The target is a phage protein.

Target sequence: MPRKVAPIIEVTDNETDDLLPSIEKDKNQIDNLNRMLAAVLNYLSDEEIEEIDIEFLLTNTEGLREWWDQYRESNRKQIEEEIKRSLGELSLKQLESIRGQLKNKQE

Starting binder sequence: GDDEEDEEKLKEINKKLPKLLGIALKFLEKMQEVKAFKKELKKKADDDDDDDDDDDEEKEEMIEKAKKILKKIRKRIKEKVEEYWEEIQKALKS

Predicted structure:
């Protein structure tokens, strides 16, 4: 007897999101953010919690840990790109001054 | 109604909601760091070699004052986040 397991992998995951207008995609993102923010607000509102434990919140709220990790990484990248862009507008003299400051700090 | 206006409203919310959530989570991280500091103060108060005189009463008073300040800040953050969240829910409903 051959054992055939044919998982349904192709249709259900991308069926509607690729075909939806931009408005429906934005609504789905907002709904997910609202759910996570509501969980954070409920945690903040719980006066029986005297000691904040963000790990508990991240573990018990679906998607929040992944979102938080991505948010922190994206924020860092945005700052790096702003610095890179600003550096391109500086004179050589200004760049040499910044390089000297960074060298002193890395010591 | 106006599809153009609704689309811009949703995009504006998608820019602001993540920042609000990030601020709230950053605040919770900071409060958790204070938890470690408070635990160290309690450990010192529980040492058997402490004179339970003026020093312990001053440390307990400072700990209680810090707890009140943190609770007040927590309440302030909660109120701000709730205000903004309710405005966003209203915008989504209309």
């Amino acid at each position: 007897m051959p054992r055939k397991v044919a998982p349904i992998i192709e249709v259900t995951d991308n069926e509607t999101d690729d075909l939806l207008p931009s408005i429906e995609k934005d609504k789905n993102q907002i709904d997910n953010l609202n759910r996570m923010l509501a969980a954070v607000l409920n945690y903040l509102s719980d006066e029986e919690i005297e000691e904040i434990d963000i790990e508990f919140l991240l573990t018990n709220t679906e998607g929040l840990r992944e979102w938080w990790d991505q948010y922190r990484e994206s924020n860092r990248k945005q700052i790096e790109e702003e610095i890179k862009r600003s550096l391109g507008e500086l004179s050589l003299k200004q760049l040499e001054s910044i390089r000297g400051q960074l060298k002193n700090k890395q010591e | 109604g106006d599809d153009e206006e609704d689309e811009e409203k949703l995009k504006e919310i998608n820019k602001k909601l993540p920042k609000l959530l990030g601020i709230a989570l950053k605040f919770l991280e900071k409060m958790q760091e204070v938890k470690a500091f408070k635990k160290e103060l309690k450990k010192k108060a529980d040492d058997d070699d402490d004179d339970d005189d003026d020093d312990d009463e001053e440390k307990e008073e400072m700990i209680e004052k810090a707890k009140k300040i943190l609770k007040k800040i927590r309440k302030r953050i909660k109120e701000k986040v709730e205000e903004y969240w309710e405005e966003i829910q209203k915008a989504l409903k209309s």

All structures and binding outcomes reported here were computed, and none was measured.

## Trial 1: E29A

In the binder's first helix, E29 contacted target I54, hydrogen-bonded to W68 and formed a salt bridge with R72. Computationally, E29A bound comparably to the starting design, which remained the reference. Alanine only grazed I54, while binder K26 gained contact with target Y71. The glutamate's polar interactions appeared dispensable.

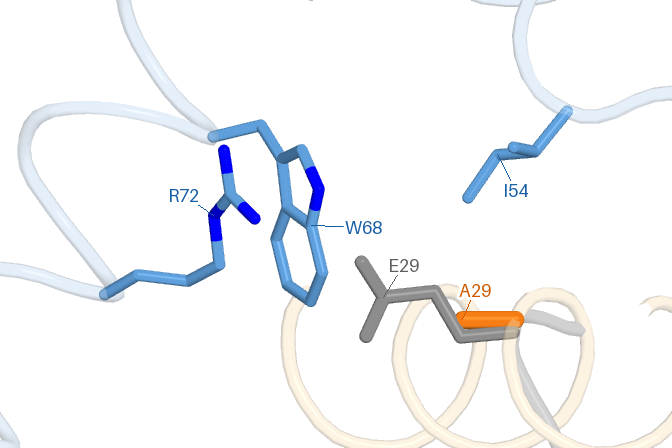
E29A beside target I54, W68 and R72, with the old side chain gray, the new one orange and target residues blue. These views use one predicted model apiece and draw its polar contacts as dashes; the description keeps to bonds found in a majority of the models.

## Trial 2: L25R

Binder L25, in the first helix, lay against target V40, I54, L64, W67 and W68. L25R loosened the predicted grip and was dropped. No reliable pose emerged, plausibly because a charged group is costly to bury among aliphatic and aromatic side chains.

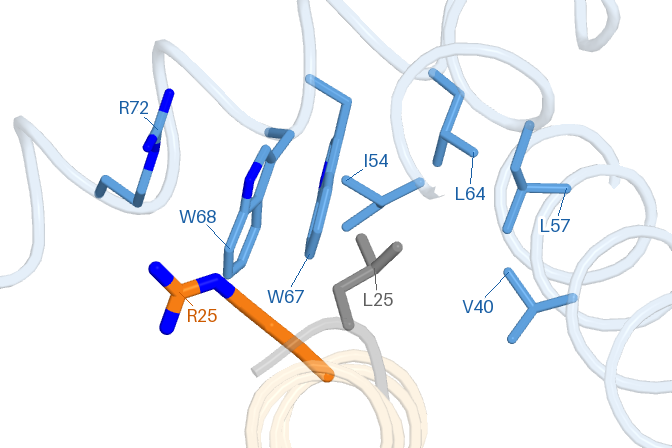
L25R overlaid on the reference pose, near target V40, I54, L64, W67 and W68.

## Trial 3: I13F/Q32W

Binder I13 touched target I30, while Q32 contacted I52 and hydrogen-bonded to the I54 backbone. Together the changes hindered predicted binding and were discarded. F13 still met I30, but W32 only brushed I52 and D53, without the backbone bond. Tryptophan may have been too bulky beside this target loop, although it was not tested alone.

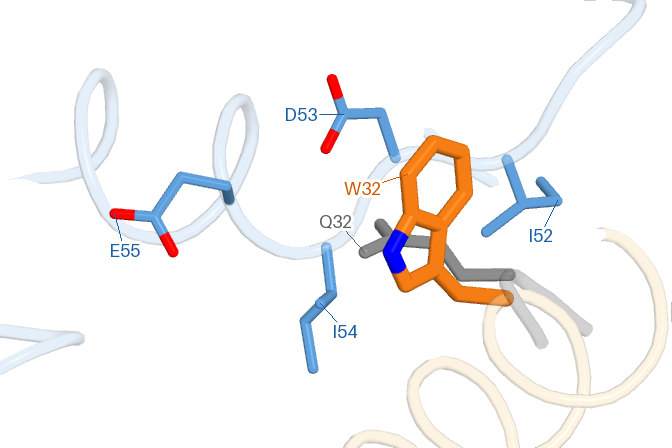
Q32W beside target I52, D53 and I54.

## Trial 4: Q32H/R74F

Binder Q32 bonded to the target I54 backbone. R74, in the second helix, bonded to the backbone of target Y43, L44 and D46. The variant was predicted to bind less strongly than the reference and was dropped. Its pose was uncertain. Phenylalanine cannot donate arginine's hydrogen bonds, a plausible cost, though histidine may also have contributed.

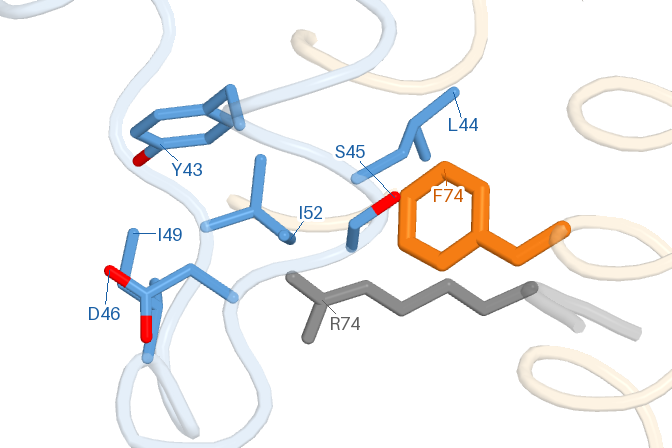
R74F overlaid on the reference pose, near target Y43, L44 and D46.

## Trial 5: L10K/L21N/E29Y/R74K

Binder L10 touched target I23, D26, K27 and I30, and L21 sat among M36, L37, V40, L64 and W67. E29 engaged target W68 and R72, and R74 the backbone around L44. The variant was predicted to bind far less strongly and was not kept. No dependable pose was available to assign the loss, but replacing both leucines with polar residues probably weakened hydrophobic packing.

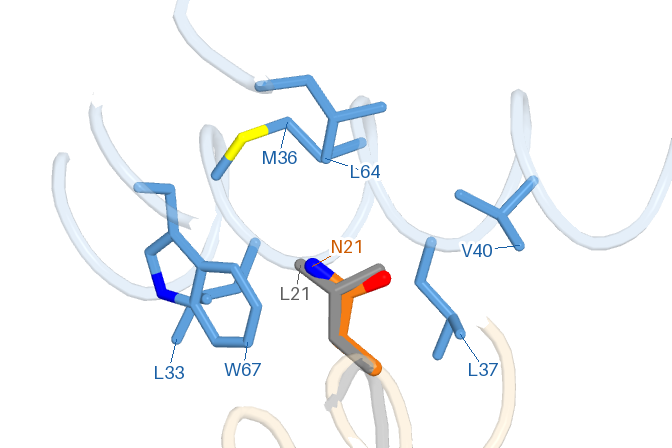
L21N with target M36, L37, V40, L64 and W67.

## Trial 6: L17P

Binder L17 rested on target I30 and L33 from within the first helix. In the calculation, L17P bound much less favorably than the reference and was rejected. It could not be placed with confidence. Proline lacks a backbone NH and probably distorted the helix, besides removing the leucine's packing.

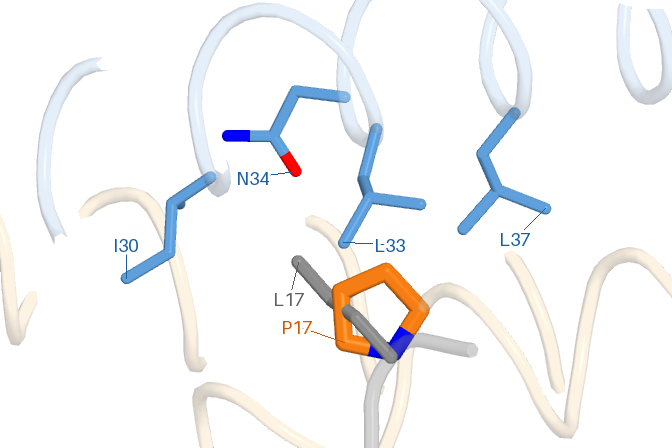
L17P overlaid on the reference pose, near target I30 and L33.

## Trial 7: Q32S/E82R

Binder Q32 engaged target I52 and I54, and E82, in the second helix, lay against target L41. The pair greatly improved the predicted grip and became the reference.

S32 hydrogen-bonded to the backbone of both I52 and I54 and packed against I54, whereas R82 only skimmed L41. Binder L28 gained target I54, R74 gained I52, and W85 formed a hydrogen bond to N34, although L21, L25 and K26 lost some packing. A small polar residue may have let the target loop settle closer, but neither change was isolated.

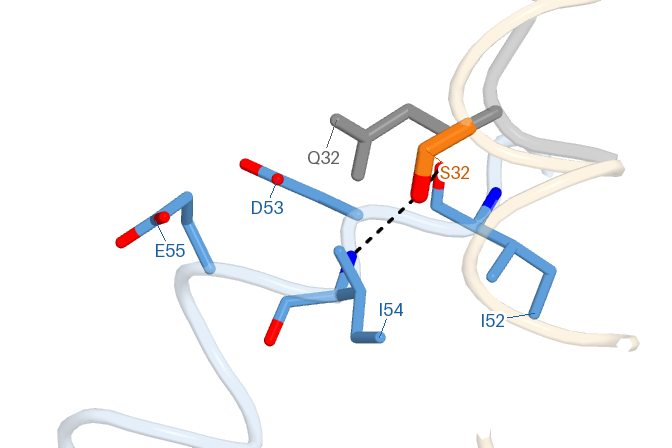
Q32S beside target I52, D53 and I54.

## Trial 8: L21W/F27K/K78N/L92M

Binder L21 contacted target M36, L37, L64 and W67. F27 touched target L44, K78 touched L44 and S45, and L92 touched I30. The combination severely hindered predicted binding and was discarded. No trustworthy pose resulted. Tryptophan may have overfilled the space at position 21, though the other changes also altered packing residues.

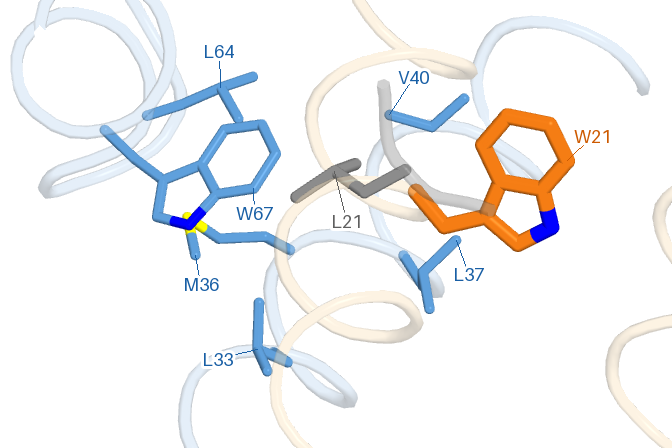
L21W overlaid on the reference pose, near target M36, L37, L64 and W67.

## Trial 9: G22E/L25F/K26D/L28N

Binder G22 and K26 lay at the fringe of the target's aromatic patch around W68. L25 contacted target L64, W67 and W68, and L28 contacted Y43, L44, I52 and I54. Modelled binding was far weaker, so the reference stood. The pose was unresolved. Added acids, a bulkier residue at 25 and a polar one at 28 could each have disturbed this largely nonpolar surface.

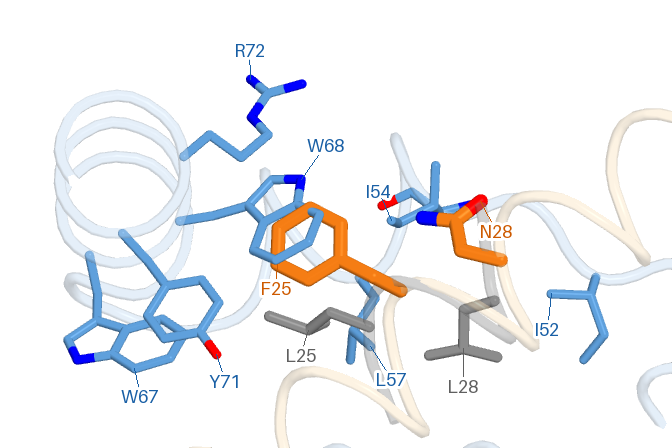
L25F and L28N overlaid on the reference pose, near target I52, I54, W67 and W68.

## Trial 10: D3L

Binder D3, near the N-terminus, had no stable target contact. The D3L variant was predicted to bind about as strongly as the reference and was not adopted. L3 reached target L19, and binder L10 touched I23, but this peripheral packing apparently added little.

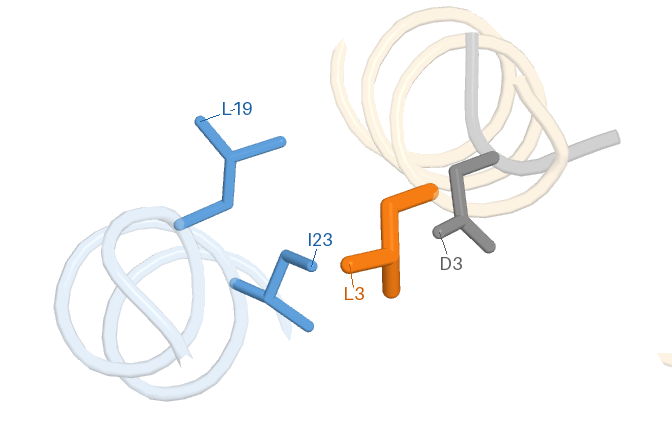
D3L beside target L19 and I23.

## Trial 11: L10Y

In the reference, binder L10 contacted target D26, K27 and I30. Computationally, L10Y bound more favorably, and it became the reference. Tyrosine kept those contacts and extended to I23. Because leucine had reached I23 without benefit in trial 10, the gain may reflect the ring's broader coverage of this partly polar helix face.

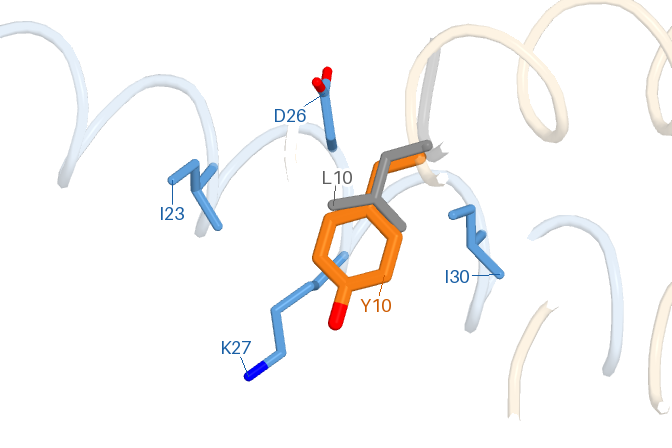
L10Y against target I23, D26, K27 and I30.

## Trial 12: V81F

Binder V81, in the second helix, rested on target L41. V81F greatly loosened the predicted grip and was dropped. F81 still touched L41, but binder W85 lost its hydrogen bond to target N34. The ring probably crowded a site sized for valine and shifted the neighboring packing.

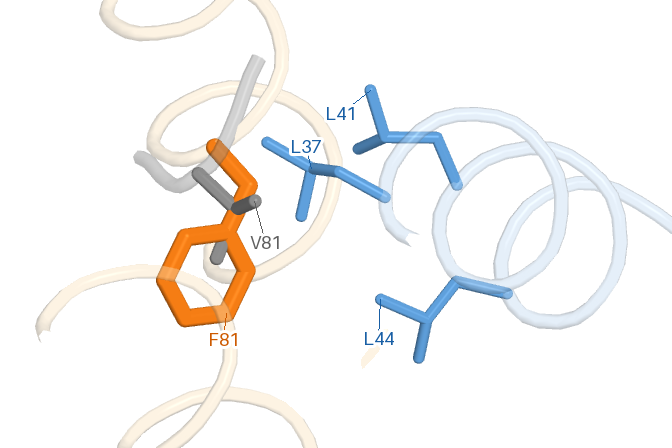
V81F beside target L37, L41 and L44.

## Trial 13: D3L/I13V/P18I/K35N

Binder D3 grazed target I23, I13 touched I30, and P18 touched L33. K35 contacted target E51 and formed a salt bridge with D53. The set helped predicted binding and was carried forward as the reference.

L3 packed against target T16 and I23, V13 retained I30, and I18 extended from L33 to W67 and Y71. N35 kept E51 and exchanged the salt bridge for a hydrogen bond to the I52 backbone. Binder E7 also bonded to target S22, L17 reached L37, and K39 paired with E51. Replacing proline plausibly steadied the helix while adding nonpolar contact, but its share of the gain was not isolated.

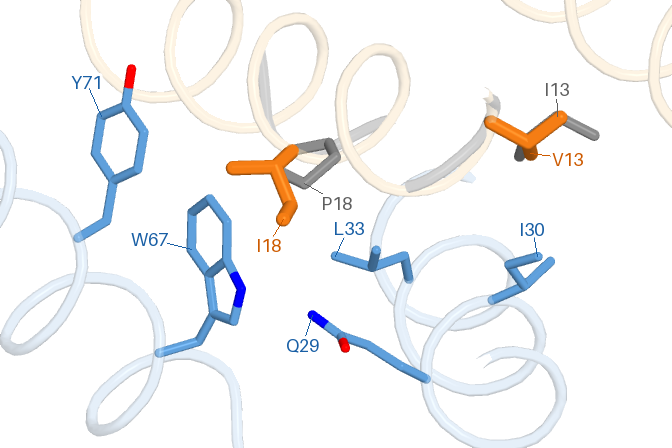
P18I and I13V beside target I30, L33, W67 and Y71.

## Trial 14: K26E

Binder K26 lay against target W68. The K26E variant was predicted to bind as strongly as the reference, which was retained. E26 touched W68 and Y71 and hydrogen-bonded to Y71. This edge position seemed to tolerate either charge, perhaps because it remained partly exposed to water.

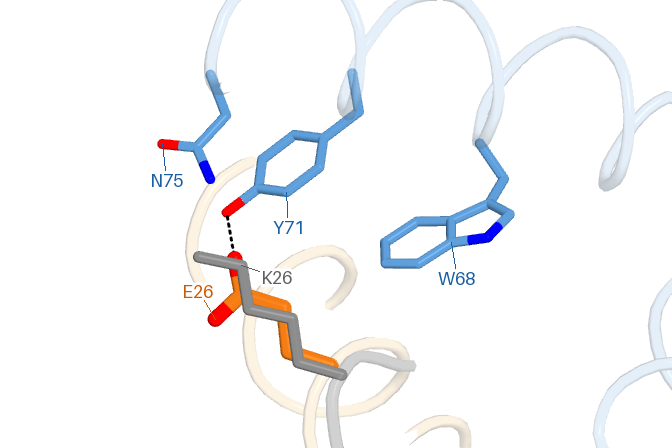
K26E beside target W68 and Y71.

## Trial 15: Y10F/V13L/L21V/S32M

Binder Y10 spanned target I23 to I30, V13 touched I30, L21 contacted M36, L37, L64 and W67, and S32 bonded to the I54 backbone. The variant was predicted to bind far less strongly and was discarded.

F10 lost I23, L13 kept I30, and V21 reached only L33 and W67. M32 packed against I52, I54 and W68 but lacked the backbone bond. An underfilled hydrophobic site and the lost bond were both plausible causes.

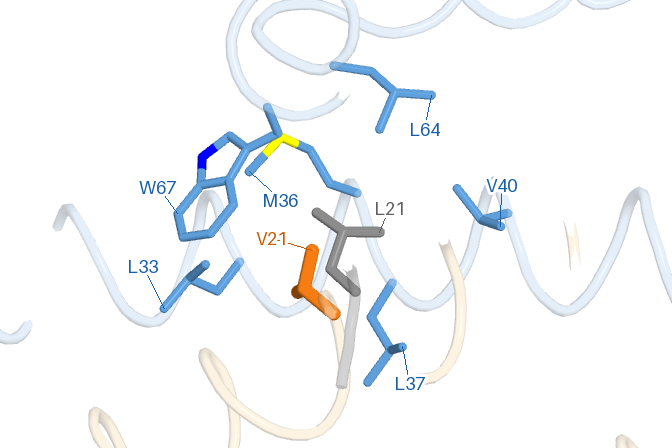
L21V among target L33, M36, L37, L64 and W67.

## Trial 16: Y10Q/L21H/G22V/R82Y

Binder Y10 covered the target helix around D26, and L21 occupied the site between L37 and W67. G22 lightly touched target W67, W68 and Y71, while R82 contacted L41 and hydrogen-bonded to S45. Computed binding was much less favorable, and the changes were dropped. No credible pose emerged. Polar replacements at 10 and 21, or crowding at 22, may have contributed.

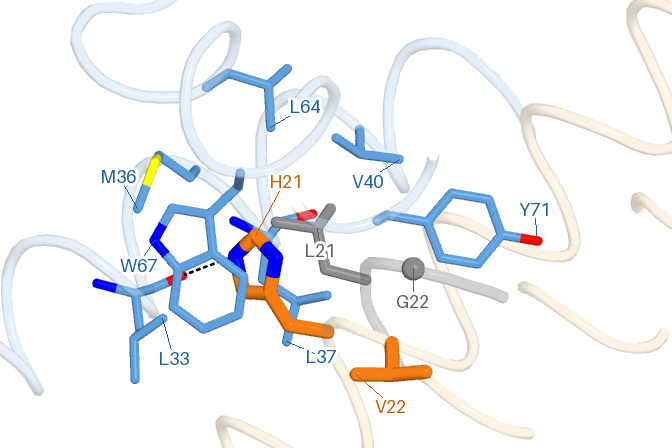
L21H and G22V overlaid on the reference pose, near target M36, L37, W67 and Y71.

## Trial 17: N14I/I18Q/L28V/K78L

Binder N14 bonded to the target D26 backbone, and I18 touched L33, W67 and Y71. L28 contacted target L44, I52 and I54, and K78 contacted L44 and S45. Together the changes left the predicted grip essentially unchanged and were not kept.

I14 traded its hydrogen bond for packing on D26, and Q18 lost Y71. V28 added L57, and L78 added L41. These positions may be tolerant, or gains and losses may have cancelled.

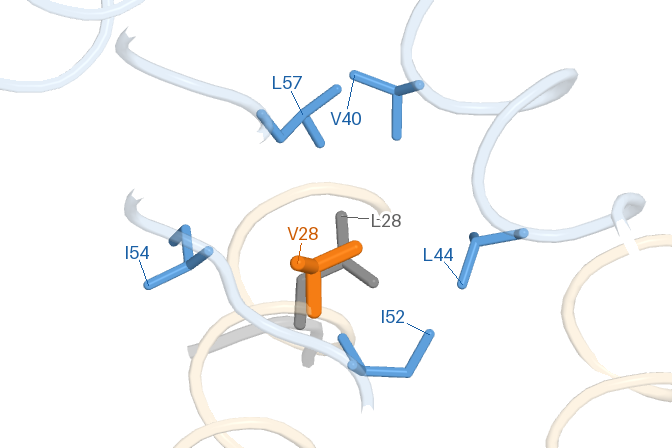
L28V among target L44, I52, I54 and L57.

## Trial 18: Y10V/L21K/L28I/Q89M

Binder Y10 contacted target I23, D26, K27 and I30, and L21 contacted M36, L37, L64 and W67. L28 touched target L44, I52 and I54, and Q89 hydrogen-bonded to N34. The set strongly hindered predicted binding and was rejected.

V10 lost I23 and K27, K21 lost L37 and L64, I28 shifted toward V40 and L57, and M89 made no lasting contact. Binder E7, N14 and S32 also lost hydrogen bonds. Lysine in a nonpolar site was a likely contributor, though not separable from the rest.

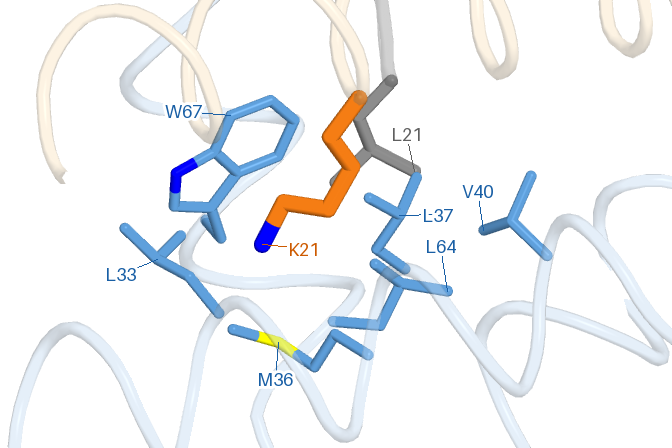
L21K among target L33, M36, L37, L64 and W67.

## Final design and target preferences

The best design came from trial 13 and carried D3L/L10Y/I13V/P18I/Q32S/K35N/E82R. It was predicted to bind far more strongly than the starting design, with a confidently modelled interface.

Final binder sequence: GDLEEDEEKYKEVNKKLIKLLGIALKFLEKMSEVNAFKKELKKKADDDDDDDDDDDEEKEEMIEKAKKILKKIRKRIKEKVREYWEEIQKALKS

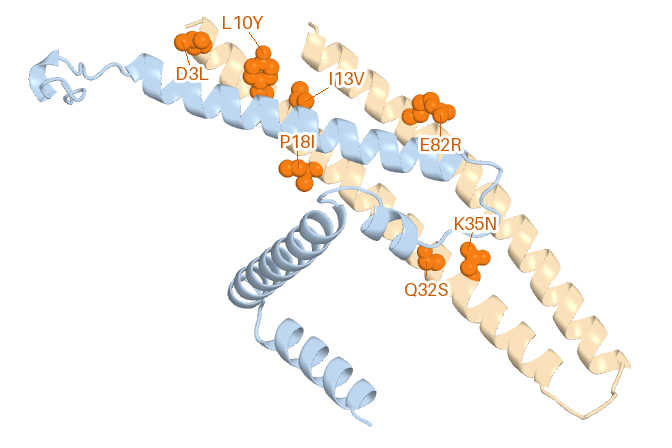
The final complex, with the target pale blue, the binder pale orange and side chains differing from the start as orange spheres.

The predictions favored an unbroken first helix with aliphatic side chains at binder positions 17, 21, 25 and 28, facing the hydrophobic target surface that includes L33, L37, L44, I54, L64 and W67. Every variant that replaced L21 fared much worse, although each carried other changes. Tyrosine was preferred to leucine at binder position 10, over target I23 to I30, and isoleucine at 18 belonged to a favorable set.

At the target loop around I52 and I54, the favored design used backbone hydrogen bonds from binder S32 and N35. Its second helix offered R74 to the target backbone around L44, a compact V81 to L41, and W85 and Q89 to N34. Binder positions 3, 26 and 29 tolerated the single changes tried. The predictions argued against proline at 17, arginine at 25 and an aromatic ring at 81, and more tentatively against bulk at 32 or replacing L21 or R74.